# Mutating a minibinder against dihydroneopterin aldolase/epimerase

The target is a dihydroneopterin aldolase/epimerase domain-containing protein from Alphaproteobacteria.

Target sequence: MKSTIELCNLELDLDVGTYANGDVVPDRHVLDLTLSIDPSLVLIAEDEMERVFDYDPLIERITALAEERHYETQERFLTLILDVCADYAEIKQIALFLRKGPVSNSSGTLGIRLALNEDDLARHRARSYK

Starting binder sequence: GPLRLSQDDEGFYIYYPSLSGRLMQRFYPPEETYRVVHKLIRILRRYARLSRSARNRRIYREMLEVIRGSNYDTEEEVRELIRRLQEYL

Predicted starting complex, target first:
């Protein structure tokens, strides 16, 4: 039995990259986030908010992190998002998809997808010193 | 609207609420001509899409047309552009 929380199309006020004269500058950055959680956090016996995963603080932290500073690379921002998600023990697997647009010739989107299975995430947590 | 622009000898200032509603201030020294203008483009395009006020959406689109028709290669060009954009705000 599998269960996920899926945050789709989260637009972020993200300031990424350095652009020269004449470059097409992306004006939209969008994040998809898929979080694998234990089915016991979905199949609850009582209708109580404390029985489910509270994702609101996670979204607030991601949004704040995007707004906090300039980043040279989308990869660095994704790394920080992974660290934020890893703070929540309820999360067993993570898939991230960050994309920007428009790109070359004022069309298209360009993005980075990262997926960590349970073992990947456990190893990431074990390496963390803070 | 909520967007404010100002400038002085030290450079350019943009005041705007972020997508989370936080009041942001961004500063750009005079040599960062493309960075300040490109930041303005990002903010204006978002506001033209998301603002609930039809009047404000139209204003932001008009400001984008002013930027599209402008040069912003030099500090002086950016200073003139900002003065023109301030008339909309």
């Amino acid at each position: 039995m599998k269960s996920t929380i899926e945050l789709c199309n989260l637009e972020l006020d993200l300031d990424v990259g350095t652009y020269a004269n004449g470059d097409v500058v992306p004006d939209r950055h969008v994040l998809d986030l898929t979080l694998s959680i234990d089915p016991s956090l979905v199949l609850i016996a009582e209708d109580e908010m404390e029985r489910v995963f509270d994702y609101d603080p996670l979204i607030e932290r991601i949004t704040a992190l995007a707004e906090e500073r300039h980043y040279e690379t989308q990869e660095r921002f994704l790394t920080l998002i992974l660290d934020v998600c890893a703070d929540y023990a309820e999360i067993k697997q993570i898939a991230l998809f960050l994309r920007k647009g428009p790109v070359s010739n004022s069309s298209g989107t360009l993005g980075i997808r990262l997926a960590l299975n349970e073992d990947d995430l456990a190893r990431h947590r074990a390496r963390s010193y803070k | 609207g909520p967007l404010r622009l100002s400038q002085d000898d030290e450079g350019f200032y943009i005041y705007y609420p972020s997508l989370s509603g936080r009041l942001m201030q961004r500063f750009y020294p005079p040599e960062e001509t493309y960075r300040v203008v490109h930041k303005l483009i990002r903010i204006l395009r978002r506001y033209a899409r998301l603002s609930r006020s039809a009047r404000n959406r139209r204003i932001y689109r008009e400001m984008l047309e002013v930027i599209r028709g402008s040069n912003y290669d030099t500090e002086e060009e950016v200073r003139e552009l900002i003065r023109r954009l301030q008339e909309y705000l």

All structures, and all gains, losses and ties described here, come from computation rather than measurement.

1. The first candidate carries R46E, in the binder's first helix. Predicted binding is far weaker than for the starting design, which remains the template. R46 lies against target D13 and forms a salt bridge with it. Glutamate reverses the charge and probably repels this acidic part of the target, although the mutant cannot be placed reliably enough to show its contacts.

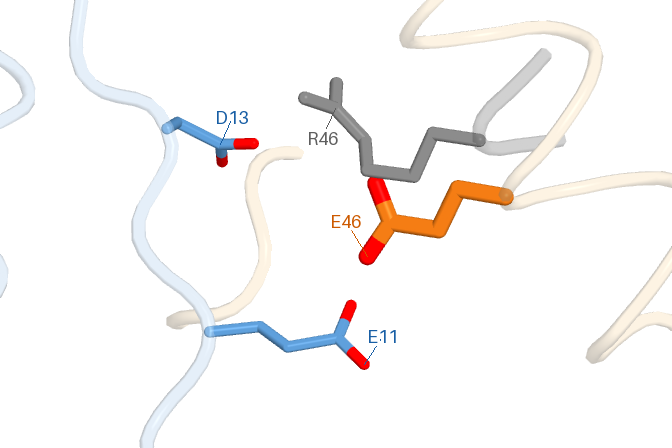
R46E near target E11 and D13, with the old side chain in gray, the new one in orange and target residues in blue. In every panel, a dashed line is a polar contact in that particular model; the text counts only contacts that most of the models share.

2. R22K, in the binder's third strand, leaves predicted binding about the same, and the template is kept. The arginine only grazes target A64 and E67, and the lysine only grazes E67. Exchanging one long, positive side chain for another seems to matter little at the edge of the interface.

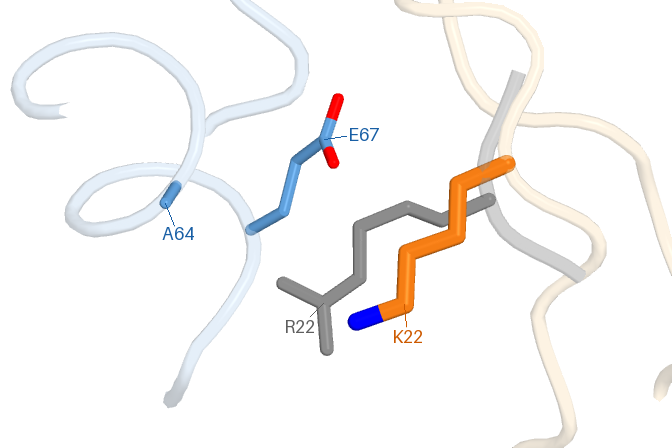
R22K with target A64 and E67.

3. With K39Q, in the first helix, predicted binding is essentially unchanged, so the mutation is not adopted. K39 forms a salt bridge with target D13, whereas the neutral glutamine just brushes target D15. Other contacts shift, and the backbone of binder L19 gains a hydrogen bond to D13. The salt bridge appears dispensable, perhaps because D13 has other partners, including binder R46.

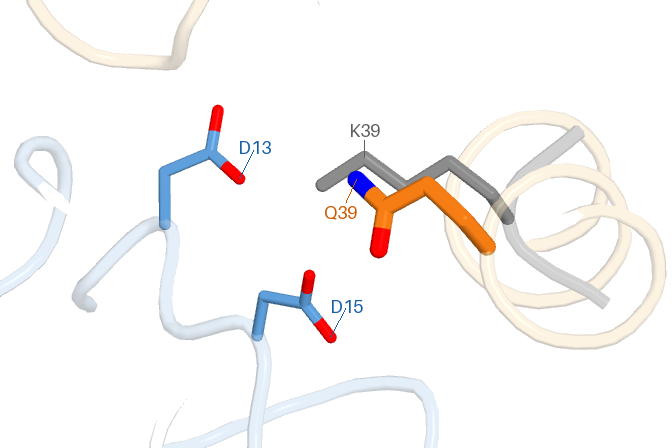
K39Q with target D13 and D15.

4. R45Q, farther along the same helix, gives stronger predicted binding, and this candidate becomes the template. Glutamine still packs against target D27 but gives up the arginine's salt bridge to it. Binder R49 now rests against target R28, while binder R42 loses its packing on D27 and binder D73 its hydrogen bond to target N21. These contacts do not readily explain the gain. One possibility is that removing a charge eases repulsion among the arginines clustered on this helix.

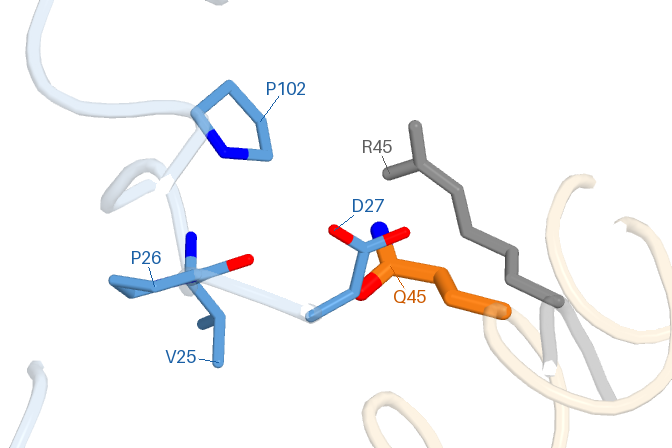
R45Q with target V25, P26, D27 and P102.

5. For L19A, in the loop after the binder's second strand, predicted binding is weaker, and the template stays. Leucine packs along target E11, L12 and D13, while alanine makes only glancing contact with target E11, D13 and E67. Even an acidic stretch offers carbon atoms for a nonpolar side chain to cover, and a methyl group is probably too short to do so.

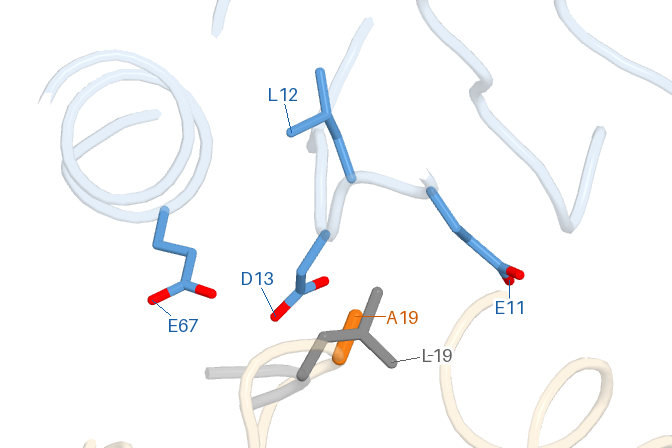
L19A with target E11, L12, D13 and E67.

6. The candidate with R26H, in the third strand, has weaker predicted binding and is set aside. R26 donates a hydrogen bond to the backbone of target E67, near the end of a helix. Histidine keeps no lasting contact with the target. Being shorter and mostly uncharged, it seems a poor substitute for arginine in reaching that carbonyl oxygen.

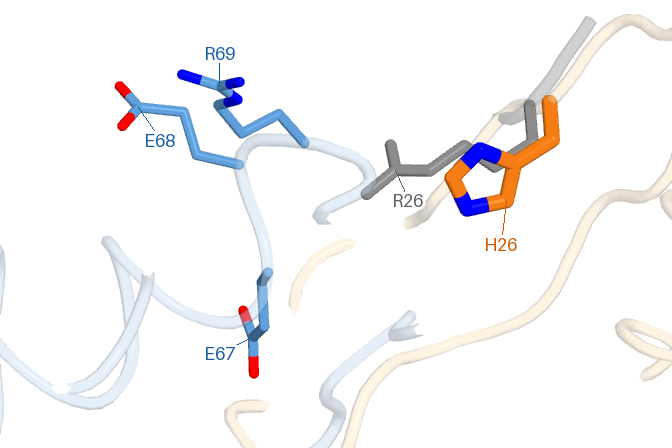
R26H with target E67, E68 and R69.

7. R35N, in the first helix, makes predicted binding weaker, so R35 is retained. The arginine lies against target H70, but asparagine loses that contact and scarcely reaches target T18. The hydrogen bond from binder Y16 to target D13 also disappears. The loss may reflect the shorter reach, the missing positive charge, or both.

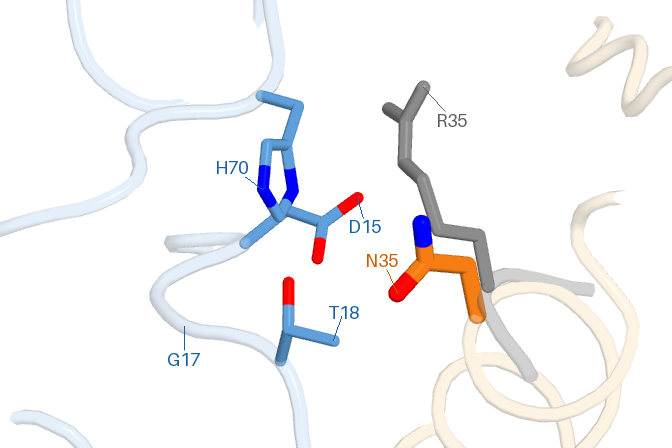
R35N with target D15, G17, T18 and H70.

8. This candidate combines R35H, K39H, R42L and Q45M along the first helix. Predicted binding is much weaker, and none of the mutations is kept. In the template, R35 packs on target H70, K39 pairs with target D13, and Q45 rests on target D27. R42 forms a salt bridge with target D15, hydrogen-bonds to the backbone of target V16, and packs against both and target V25. The mutant has no dependable modelled position on the target. Stripping so much positive charge from a helix facing aspartates is a plausible cause, but no single mutation can be blamed.

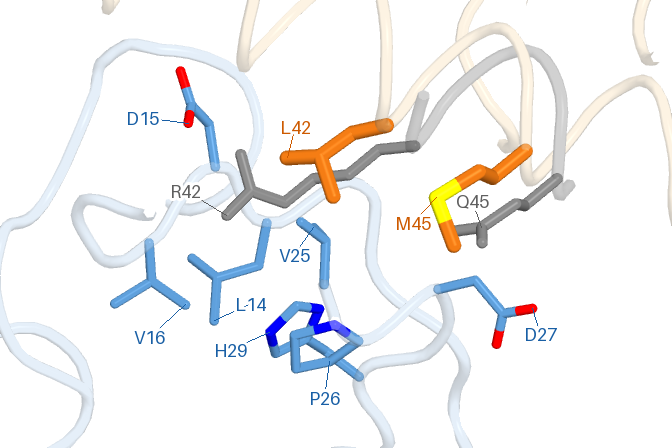
R42L and Q45M with target L14, D15, V16, V25, P26, D27 and H29.

9. Predicted binding is weaker with Y16H, in the second strand, and the template is unchanged. The tyrosine hydrogen-bonds to target D13, while the shorter histidine has no steady partner on the target. New hydrogen bonds from binder R42 to the backbone of target P26 and from binder D73 to target N21 apparently do not compensate. In this template, tyrosine's reach or bulk seems useful.

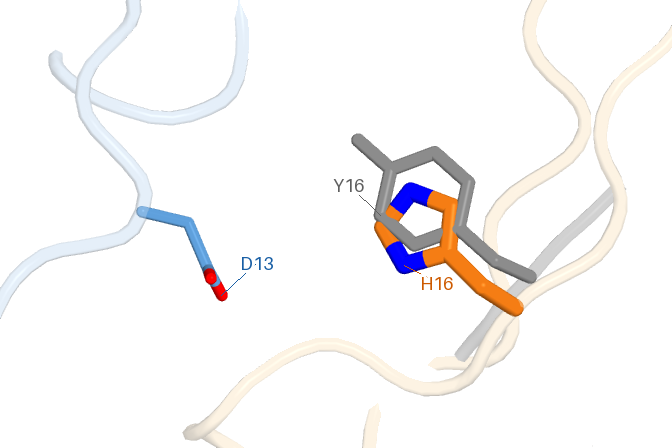
Y16H with target D13.

10. H38N, in the middle of the first helix, makes predicted binding much stronger, and the candidate becomes the template. Both side chains hydrogen-bond to the backbone of target Y19 and pack against target Y19 and V25, so their own contacts do not explain the difference. Elsewhere, the backbone of binder L19 gains a hydrogen bond to target D13, binder R26 forms a salt bridge with target D15, and binder Y34 packs on target T18. The bond from binder Y16 to D13 is lost. The smaller amide may let the surfaces settle together while preserving the hydrogen bond to Y19.

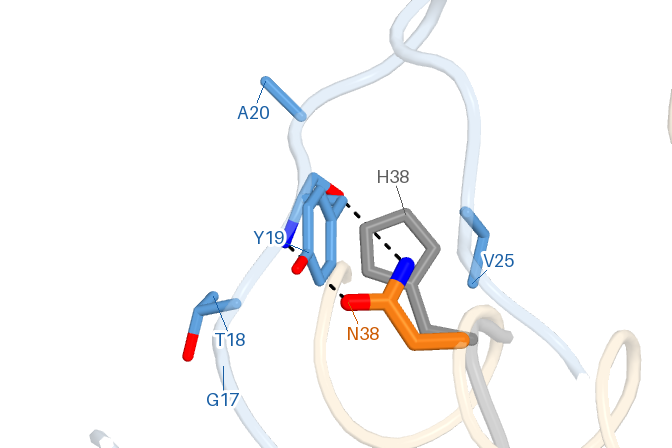
H38N with target G17, T18, Y19, A20 and V25.

11. Y34F, a helical turn earlier, has little effect on predicted binding, and the template keeps its tyrosine. Y34 lies along the target loop from T18 to N21. Phenylalanine still covers T18, Y19 and A20, though no longer N21. The shared aromatic ring appears to do the packing, with little help from the hydroxyl.

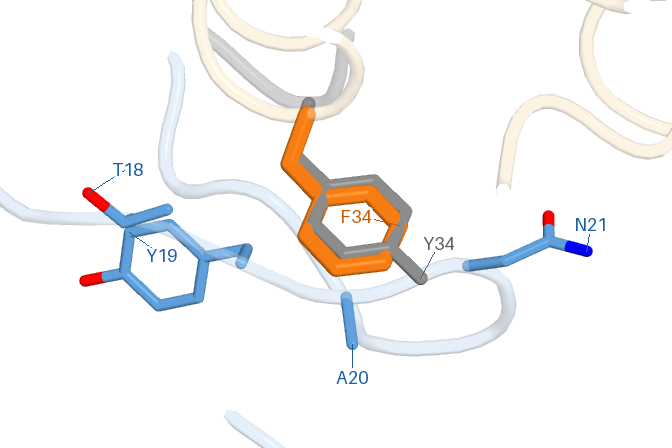
Y34F with target T18, Y19, A20 and N21.

12. With N38M, predicted binding is far weaker, so N38 stays. Methionine still packs against target Y19 and V25, but it cannot donate the hydrogen bond to the Y19 backbone. Binder R26 also loses its salt bridge to target D15, and binder Y34 its packing on target T18 and Y19. A longer, nonpolar side chain probably leaves a backbone group unpaired and disturbs the fit around it.

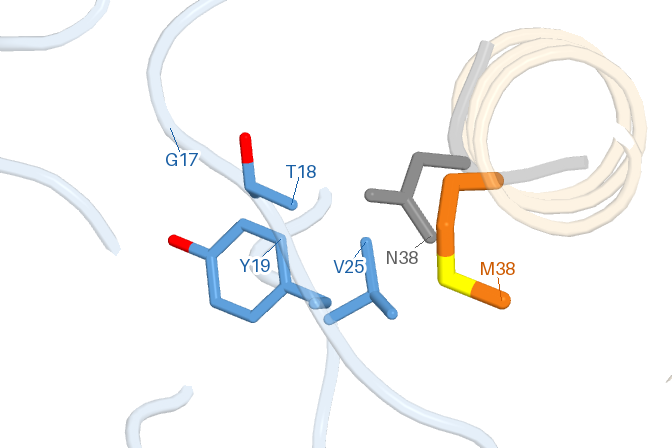
N38M with target G17, T18, Y19 and V25.

13. This candidate joins the loop mutations S20E and N71Y with R35W and N38Q in the first helix. Its predicted binding is much weaker, and it is dropped. Binder S20 hydrogen-bonds to target E67 through both backbone and side chain, whereas glutamate, which shares E67's charge, packs on target T63 instead. Binder W35 keeps the contact with target H70. Binder Q38 still touches target V25 but loses target Y19, and binder Y71 lacks the asparagine's hydrogen bond to target N21. Several polar contacts go at once, so their separate costs are unknown.

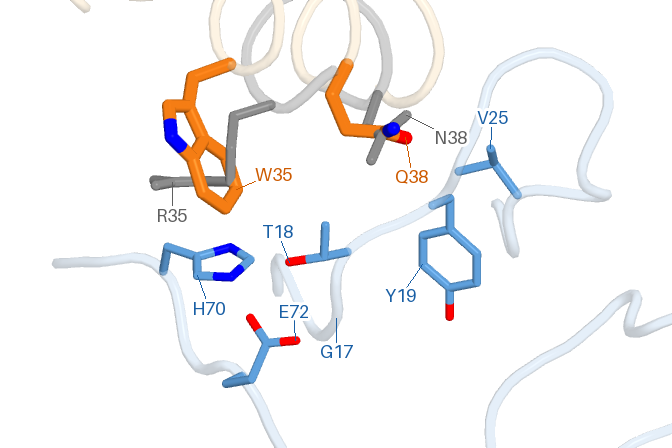
N38Q and R35W with target G17, T18, Y19, V25, H70 and E72.

14. R35F gives far weaker predicted binding, and the template stands. Phenylalanine keeps the packing on target H70 and adds target T18, so touching H70 is evidently not enough. Around it, binder L19 loses its backbone hydrogen bond to target D13, binder Y34 its packing on target Y19, and binder N38 its packing on target V25. The rigid, uncharged ring may disturb a fit that flexible arginine allows.

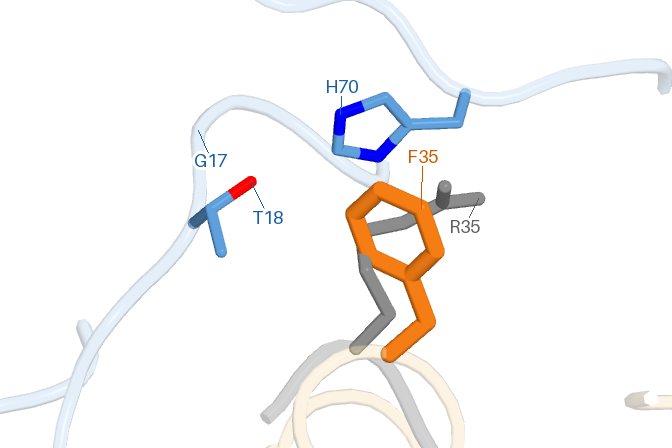
R35F with target G17, T18 and H70.

15. R35N returns, now in the template containing N38. Predicted binding is again weaker, and arginine is kept. This time the asparagine hydrogen-bonds to target T18, and the backbone of binder Y72 bonds to target N21, but the packing on target H70 is still lost. Taken with R35F, this suggests that the position benefits from length, flexibility and positive charge together.

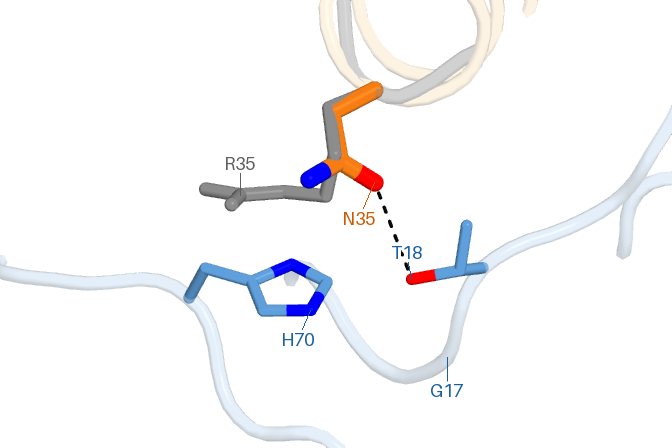
R35N with target G17, T18 and H70.

16. This candidate combines P17E in the second strand, Y34F in the first helix, V66I in the second helix and D73N in a loop. Predicted binding is stronger, and the new template carries them all. Binder positions 17 and 66 make no steady target contact before or after, and F34 packs on target A20 and N21 but no longer on T18 or Y19. Where D73 only skims N21, N73 packs against it and forms a hydrogen bond, and the backbones of binder S70 and Y72 also bond to it. Meanwhile, binder M24 loses its packing on target E67, binder N38 its packing on target V25, and binder K39 its salt bridge to target D13. The closer hold on N21 may explain the gain, but D73N is never tested alone and cannot be given the credit.

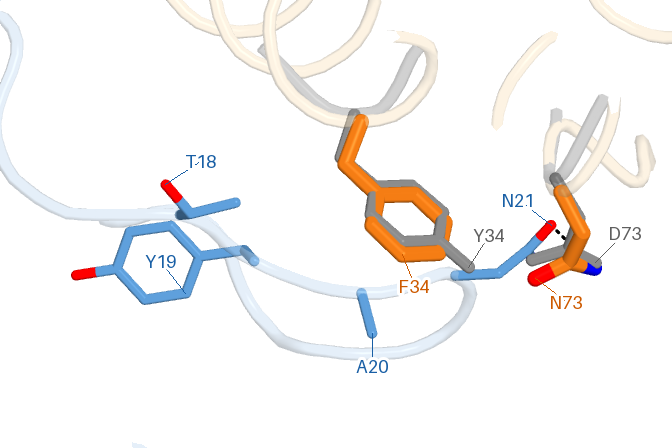
Y34F and D73N with target T18, Y19, A20 and N21.

17. K39R leaves predicted binding roughly level, and the template is retained. Here the lysine hardly reaches target D13 and D15, and arginine restores a salt bridge to D13. As with K39Q, the presence of this bridge seems to make little difference.

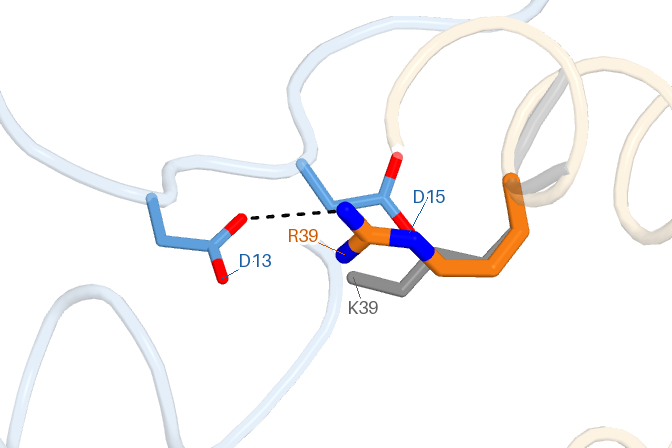
K39R with target D13 and D15.

The best design is candidate 16, which carries P17E, Y34F, H38N, R45Q, V66I and D73N. Its interface is modelled with confidence, and its predicted binding is far stronger than that of the starting design.

Final binder sequence: GPLRLSQDDEGFYIYYESLSGRLMQRFYPPEETFRVVNKLIRILQRYARLSRSARNRRIYREMLEIIRGSNYNTEEEVRELIRRLQEYL

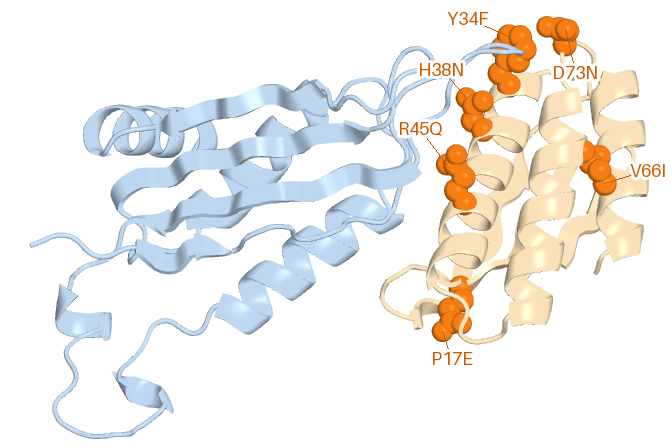
The final complex, with the target in pale blue, the binder in pale orange and side chains that differ from the start as orange spheres.

Against this target, the predictions favor a binder helix that presents positive side chains to the acidic stretch of E11, D13 and D15. Binder R49, R46 and R42 pair with these respectively, and R42 also hydrogen-bonds to the target backbone and H29. Of these arginines only R46 is tested alone, and reversing its charge is very costly. More positive charge is not always preferred, since glutamine outperforms arginine at binder position 45, beside target D27, and position 39 tolerates glutamine, lysine or arginine.

At the target loop from T18 to N21, the predictions favor a small polar side chain at binder position 38, with asparagine the best of those tried for bonding to the Y19 backbone. Position 34 accepts either tyrosine or phenylalanine, and position 35 prefers arginine against target H70. The binder loop containing S70, Y72 and N73 holds target N21, although the support for N73 comes only from a combined candidate. On the binder's sheet side, the preferred arrangement has leucine at 19 covering target E11 to D13, with S18, S20 and R26 hydrogen-bonding to target E67.

The changes to avoid, by these predictions, are a negative charge at binder position 46, a long nonpolar side chain at 38, asparagine or phenylalanine at 35, and shorter side chains at 19 and 26. Histidine at 16 is also disfavored, although the tyrosine's hydrogen bond is absent from the final design.